Client: Which surface of the target does this nanobody cover?

Consultant: Mostly strands, with adjoining loops, on a fibronectin type-III domain of the human collagen alpha-1(XX) chain. Every structure and outcome here is computed, not measured.

Client: The target sequence is: ASGLLRLAVLPEDRLQMKWRESEGSGLGYLVQVKPMAGDSEQEVILTTKTPKATVGGLSPSKGYTLQIFELTGSGRFLLARREFVIEDLKSS

The starting nanobody is: QLQLVESGGGLVQAGGSLRLSCTASGSDMDNGWFRQGPGKEREFVAVIFSGGGSTYYVDSVKGRFTISRDNAKNTLYLQMNSLKSEDTAVYYCAAHGVTEQQFSYWGKGTRVTVSS

In silico complex, binder last:
Amino acid sequence: ASGLLRLAVLPEDRLQMKWRESEGSGLGYLVQVKPMAGDSEQEVILTTKTPKATVGGLSPSKGYTLQIFELTGSGRFLLARREFVIEDLKSS
Amino acid sequence: QLQLVESGGGLVQAGGSLRLSCTASGSDMDNGWFRQGPGKEREFVAVIFSGGGSTYYVDSVKGRFTISRDNAKNTLYLQMNSLKSEDTAVYYCAAHGVTEQQFSYWGKGTRVTVSS
């Protein structure tokens, strides 16, 4: 569930993401980080077989939408969705 | 240096087929196809994962497109069948190594136009 997503900010404003490992025979995970503002910044796409990922190069003061999907033979399933700003995560 | 070069694009009638090719790294990388239609954002199409070579496709192409990799030729393929006008796009080959997770190697694209 989305409540199992953990975010942390690492040195150089890299975003670390960890979520619950799927118990089924999944193919892996797809992580999308999309800017909320309509400027020219492109979304970031990651794929991984482990329930963790790290993304760098994001603007610390801009908003992003994070989506994490489990990929399976029957389709992709949303595991988590979170809006964030790096600077907000650091102030906690 | 890893360089990705796509080929195989062209004009094709709806219902037709094309096979795209891309020089790509072997099984130690995740390899993918993305596309960008006129006036649209670039979207994910398919991935073939490193190691065992399992594949995943977005719903809009599932059953019509097949991603594959020939490691002996260092070539990634996308077989596109039953093409529709909405498949019209520039298709990009992409890759990433295990340590980056993020697709960081991109080709320049090959244009596919599907006419009705």

Numbering runs sequentially along each chain, not by an antibody scheme, and residues are the nanobody's unless marked as the target's. The start is our first reference, with no reliable placement and so no known contacts. Is p.Ser54Met an upgrade or a downgrade?

Consultant: A predicted downgrade. This candidate cannot be placed reliably either, so no contact explains it.

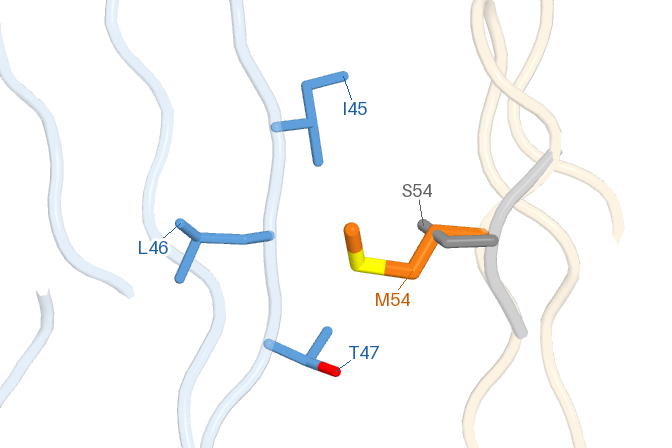
Mutation p.Ser54Met near target Ile45, Leu46 and Thr47, with the old binder overlaid on the new pose (old side chain gray, new orange, target blue). Here and below, any dashes link polar atoms that lie close in one sampled model; the discussion ignores those that don't recur across predictions.

Client: Sort p.Phe49Ile with p.Gln101Glu: stronger binder, weaker binder, or no change?

Consultant: Weaker, as modelled. The placement stays uncertain, and neither mutation can be singled out.

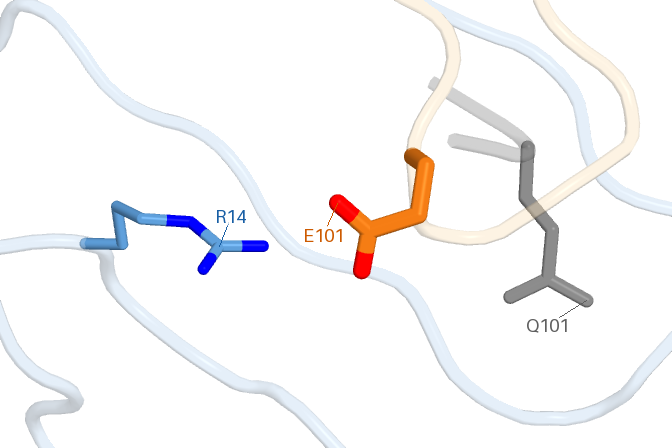
Mutation p.Gln101Glu near target Arg14, with the old binder overlaid on the new pose.

Client: Is p.His96Asp an upgrade?

Consultant: No, a predicted downgrade, again without a trustworthy structure to interpret.

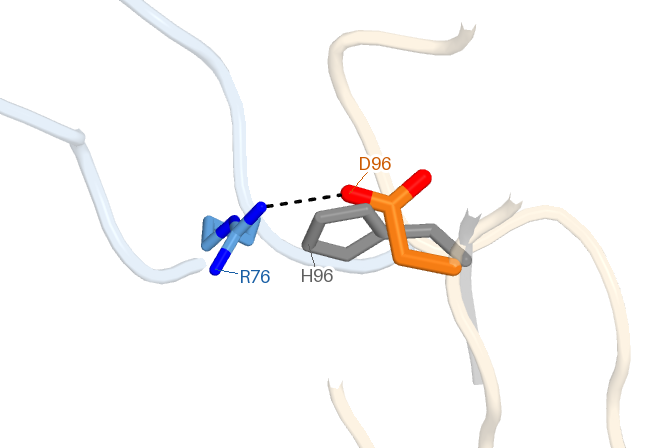
Mutation p.His96Asp near target Arg76, with the old binder overlaid on the new pose.

Client: Is p.Thr99Gly, in the CDR3 loop, an upgrade or a downgrade?

Consultant: A large predicted upgrade, and the new reference. The nanobody now has a definite placement, although Gly99 makes no lasting target contact. Glycine may permit a loop shape that branched threonine resists.

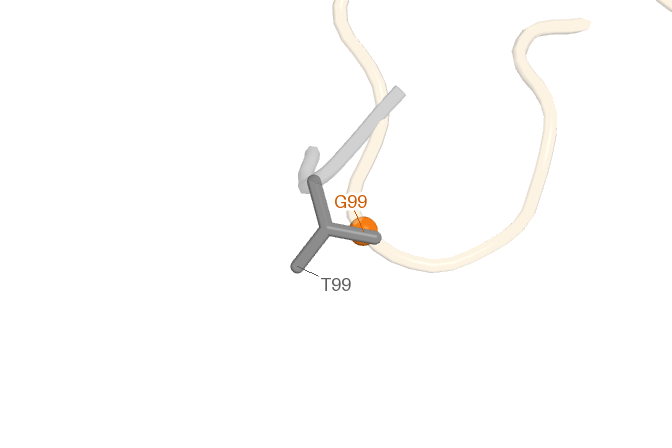
Mutation p.Thr99Gly, with no target residue close enough to draw.

Client: Phe49 rests against target Leu27, Gly28, Lys49 and Leu71. Is p.Phe49Leu stronger, weaker or unchanged?

Consultant: Far weaker in the prediction, with no dependable placement. Leucine is hydrophobic too, so the ring's size or flatness probably matters.

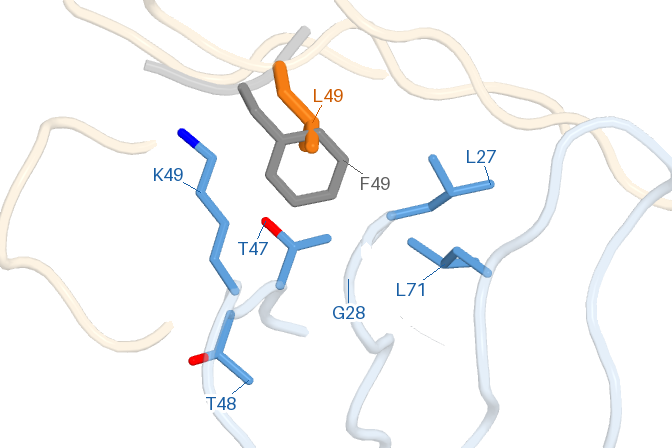
Mutation p.Phe49Leu among target Leu27, Gly28, Lys49 and Leu71.

Client: Tyr56 lies against target Leu27, Leu71, Gly75 and Arg76, hydrogen-bonding to that arginine's backbone. Is p.Tyr56Gln an upgrade?

Consultant: No, a large predicted downgrade, and the placement becomes uncertain. Glutamine can hydrogen-bond, but presumably lacks the broad face needed to cover those leucines.

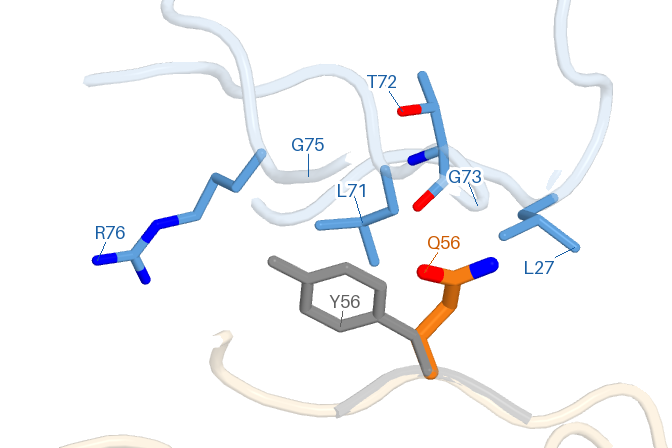
Mutation p.Tyr56Gln overlaid on the earlier pose, near target Leu27, Leu71, Gly75 and Arg76.

Client: Take p.Tyr56Trp at that same patch, together with p.Asn31Met, where asparagine has no stable target contact. Upgrade or downgrade?

Consultant: A predicted upgrade, and both mutations enter the reference. Trp56 covers the same four residues, but its hydrogen bond goes to the backbone of target Thr72. Met31 has no regular partner. Gln102 gains a bond to the backbone of target Gly56, while Phe49 leaves target Gly28 and Leu71, and Gln101 leaves target Leu46. The larger ring may suit the patch, but the two mutations' effects cannot be separated.

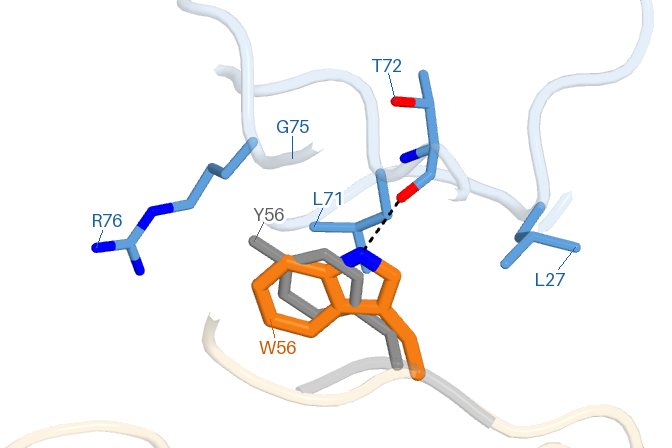
Mutation p.Tyr56Trp among target Leu27, Leu71, Thr72, Gly75 and Arg76.

Client: Ser54 hydrogen-bonds to target Lys49. Gln102 touches target Val44 and Leu46, besides making its new bond. Is p.Ser54Lys with p.Gln102Met stronger, weaker or unchanged?

Consultant: Weaker, by prediction. Lys54 leans on target Leu27 and Met102 keeps the packing, but both hydrogen bonds go, as does one from Arg42 to target Gln42. Ser50's backbone now bonds to target Lys49 and Gln101 regains target Leu46, apparently too little compensation.

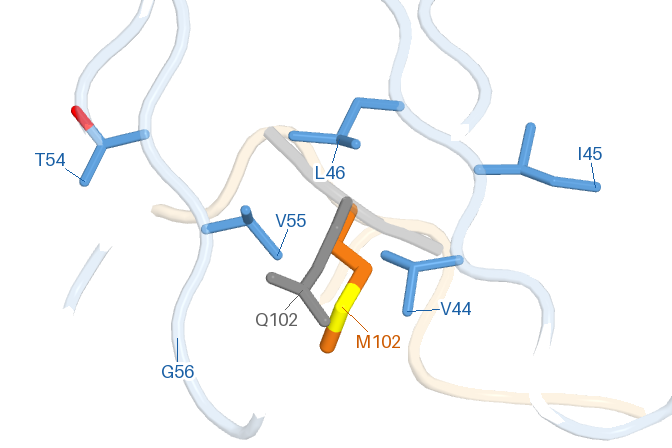
Mutation p.Gln102Met near target Val44, Leu46 and Gly56.

Client: In the reference, Phe49 now touches only target Lys49. Is p.Phe49Gln an upgrade?

Consultant: No, a large computed downgrade, with no reliable placement. The ring seems to matter more than its remaining contact suggests.

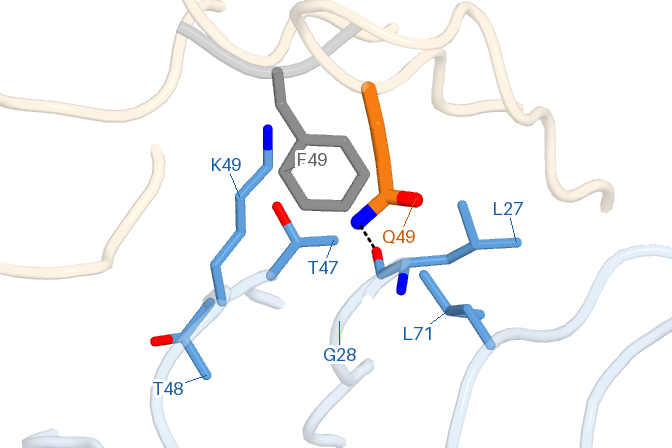
Mutation p.Phe49Gln among target Leu27, Gly28, Lys49 and Leu71.

Client: Asp30 hydrogen-bonds to target Thr47, and Trp56 covers the target's leucine patch. Is p.Asp30Phe with p.Trp56Leu an upgrade or a downgrade?

Consultant: A large predicted downgrade that leaves the complex poorly defined. Losing a polar partner, losing the broad ring, or both could be responsible.

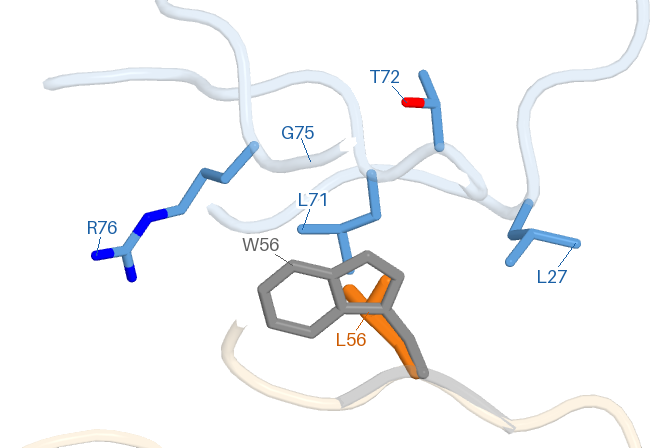
Mutation p.Trp56Leu overlaid on the earlier pose, near target Leu27, Leu71, Thr72 and Arg76.

Client: Gln102 meets target Val44, Leu46 and Gly56. Where does p.Gln102Ile fall: stronger, weaker or no change?

Consultant: Weaker, as computed. Ile102 keeps the packing and adds target Val55, Phe44 reaches target Leu30, and Gln101 and Phe103 reach target Leu46. However, the hydrogen bond to target Gly56 disappears, along with Arg42's to target Gln42. Those bonds seem worth more than the extra packing.

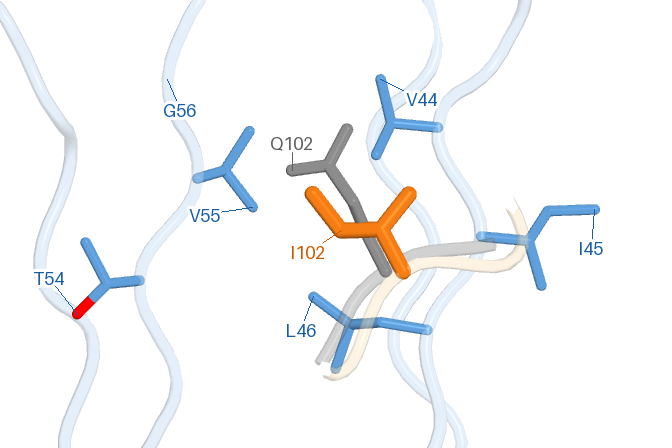
Mutation p.Gln102Ile near target Val44, Leu46, Val55 and Gly56.

Client: His96 presses against target Thr47 and hydrogen-bonds to it. Is p.His96Thr an upgrade?

Consultant: No, a large predicted downgrade. Thr96 only grazes that residue, and Ser54 loses its bond to target Lys49, although Phe49 picks up target Thr47 and Leu71, and Gln101 target Leu46. Threonine is probably too short to replace histidine here.

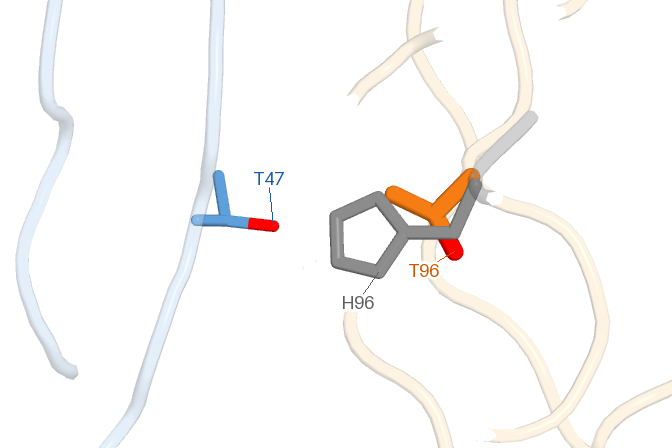
Mutation p.His96Thr beside target Thr47.

Client: Ser54 bonds to target Lys49, and Thr55 just brushes target Leu27. Is p.Ser54Phe with p.Thr55Val an upgrade or a downgrade?

Consultant: A large downgrade in the model, with no settled placement. Every larger residue tried at 54 appears in a poorer candidate, suggesting that small, polar serine fits, though Val55 may contribute here.

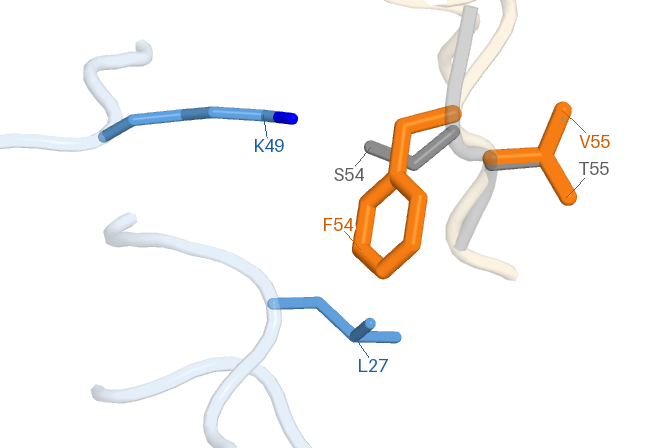
Mutations p.Ser54Phe and p.Thr55Val overlaid on the earlier pose, near target Leu27 and Lys49.

Client: Gln101 pairs backbone to backbone with target Thr47, His96's partner. It also bonds to target Thr48 and the backbones of target Lys52 and Thr54, and touches target Ala53. Is p.His96Asn with p.Gln101Glu stronger, weaker or unchanged?

Consultant: Predicted to be far weaker, and its placement is unclear. Glutamate cannot donate hydrogen bonds to backbone carbonyls as glutamine can, and asparagine is shorter than histidine. Either could matter.

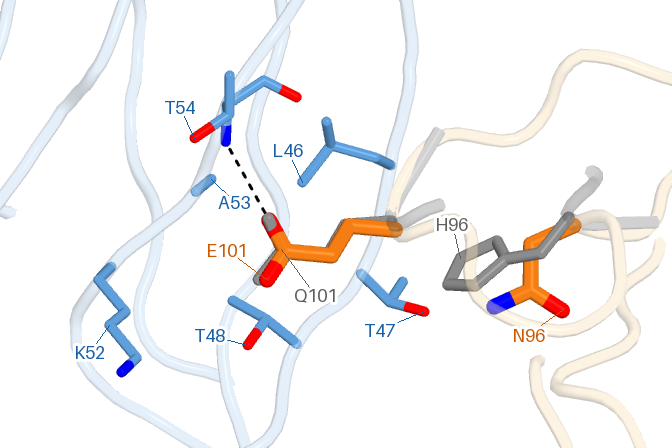
Mutations p.Gln101Glu and p.His96Asn near target Thr47, Thr48, Lys52 and Thr54.

Client: Met29 has no persistent target contact. Is p.Met29Gly an upgrade?

Consultant: Yes, a predicted upgrade, and it becomes the reference. Gly29 has no lasting contact either, but Phe49 regains target Gly28. The effect is probably indirect, perhaps through a more flexible loop beside Asp30.

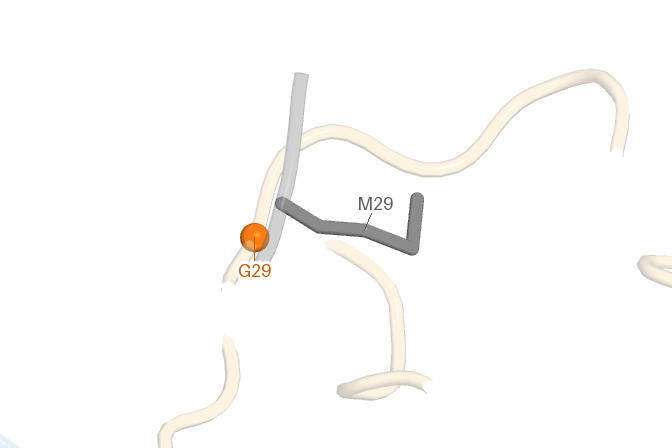
Mutation p.Met29Gly, with no target residue close enough to draw.

Client: Trp56 covers the target's leucines, and Gln101 holds its hydrogen-bond network. Is p.Trp56Leu with p.Gln101Tyr an upgrade or a downgrade?

Consultant: A large predicted downgrade, without a credible placement. Leucine may underfill one site and tyrosine may crowd the other, but this candidate isolates neither.

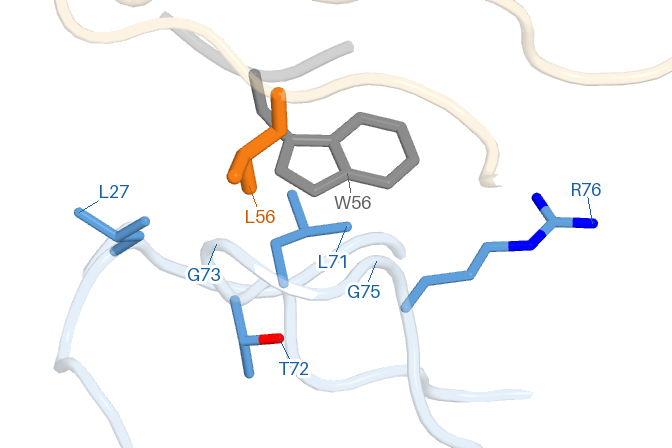
Mutation p.Trp56Leu near target Leu27, Leu71, Thr72 and Arg76.

Client: Asp30 bonds to target Thr47. Is p.Asp30Leu alone stronger, weaker or unchanged?

Consultant: Far weaker, as modelled, and no longer reliably placed. Leucine's side chain cannot hydrogen-bond, a likely cause that also fits the earlier phenylalanine.

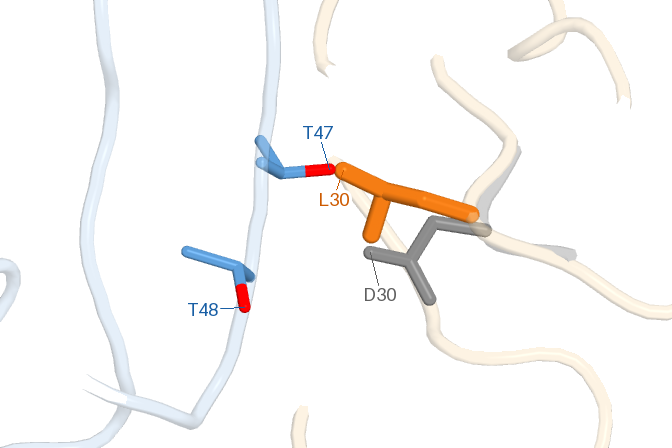
Mutation p.Asp30Leu overlaid on the earlier pose, near target Thr47 and Thr48.

Client: Phe103 pairs its backbone with that of target Ile45 and lies along target Ile45, Leu46 and Thr47. Is p.Phe103Thr an upgrade?

Consultant: No, a large computed downgrade. Thr103 keeps no stable contact, and Gln101 loses its bonds to target Thr47, Thr48 and Lys52. Asp30 adds packing against target Thr47, while His96 bonds to that residue's backbone and touches target Leu46. The ring probably holds CDR3 in register along the strand.

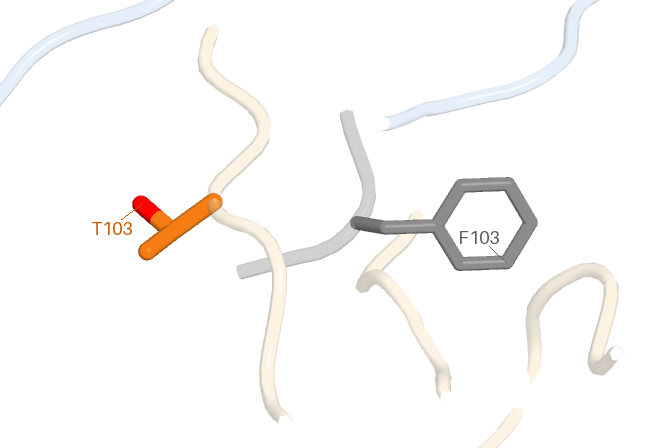
Mutation p.Phe103Thr, with the old binder overlaid on the new pose and no target residue close enough to draw.

Client: Phe49 sits against target Leu27, Gly28 and Lys49. Is p.Phe49Ser an upgrade or a downgrade?

Consultant: A large predicted downgrade, with the placement in doubt. As with the other replacements here, losing the aromatic ring is the likely reason.

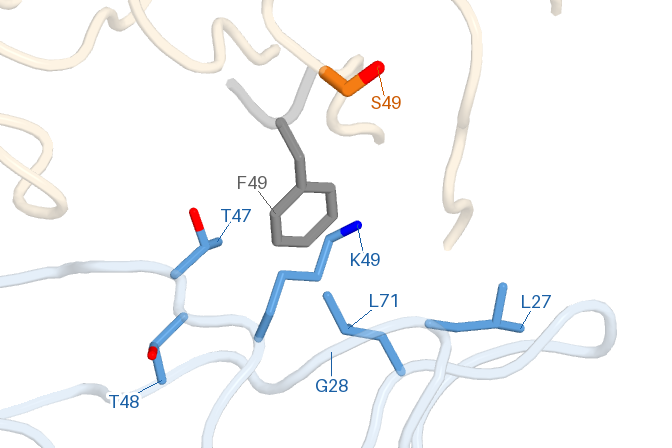
Mutation p.Phe49Ser among target Leu27, Gly28, Lys49 and Leu71.

Client: Which candidate ranks highest overall?

Consultant: The one carrying p.Met29Gly, p.Asn31Met, p.Tyr56Trp and p.Thr99Gly. It ranks far above the start and has a confidently predicted interface. Its sequence is: QLQLVESGGGLVQAGGSLRLSCTASGSDGDMGWFRQGPGKEREFVAVIFSGGGSTWYVDSVKGRFTISRDNAKNTLYLQMNSLKSEDTAVYYCAAHGVGEQQFSYWGKGTRVTVSS

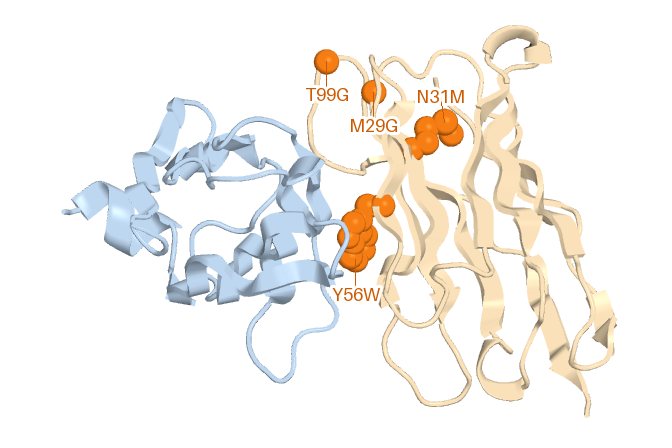
The whole complex, with the target pale blue, the binder pale orange and side chains that differ from the start as orange spheres.

Client: What does this target want from a binder?

Consultant: The predictions favor a CDR3 paired with the target strand from Ile45 to Thr47, with aromatic Phe103 for packing and glutamines at 101 and 102 for hydrogen bonds. They favor polar Asp30 and His96 around target Thr47, and small Ser54 beside target Lys49. Aromatic rings at 49 and 56 cover the patch around target Leu27 and Leu71, while glycines at 99 and 29 help without steady contact.

Phe34, Phe44 and Lys62 also meet the target, and Glu41 forms a salt bridge with target Lys34, but no candidate tests them. The predictions argue against shrinking the rings at 49, 56 and 103, enlarging position 54, or trading hydrogen bonds for hydrophobic bulk.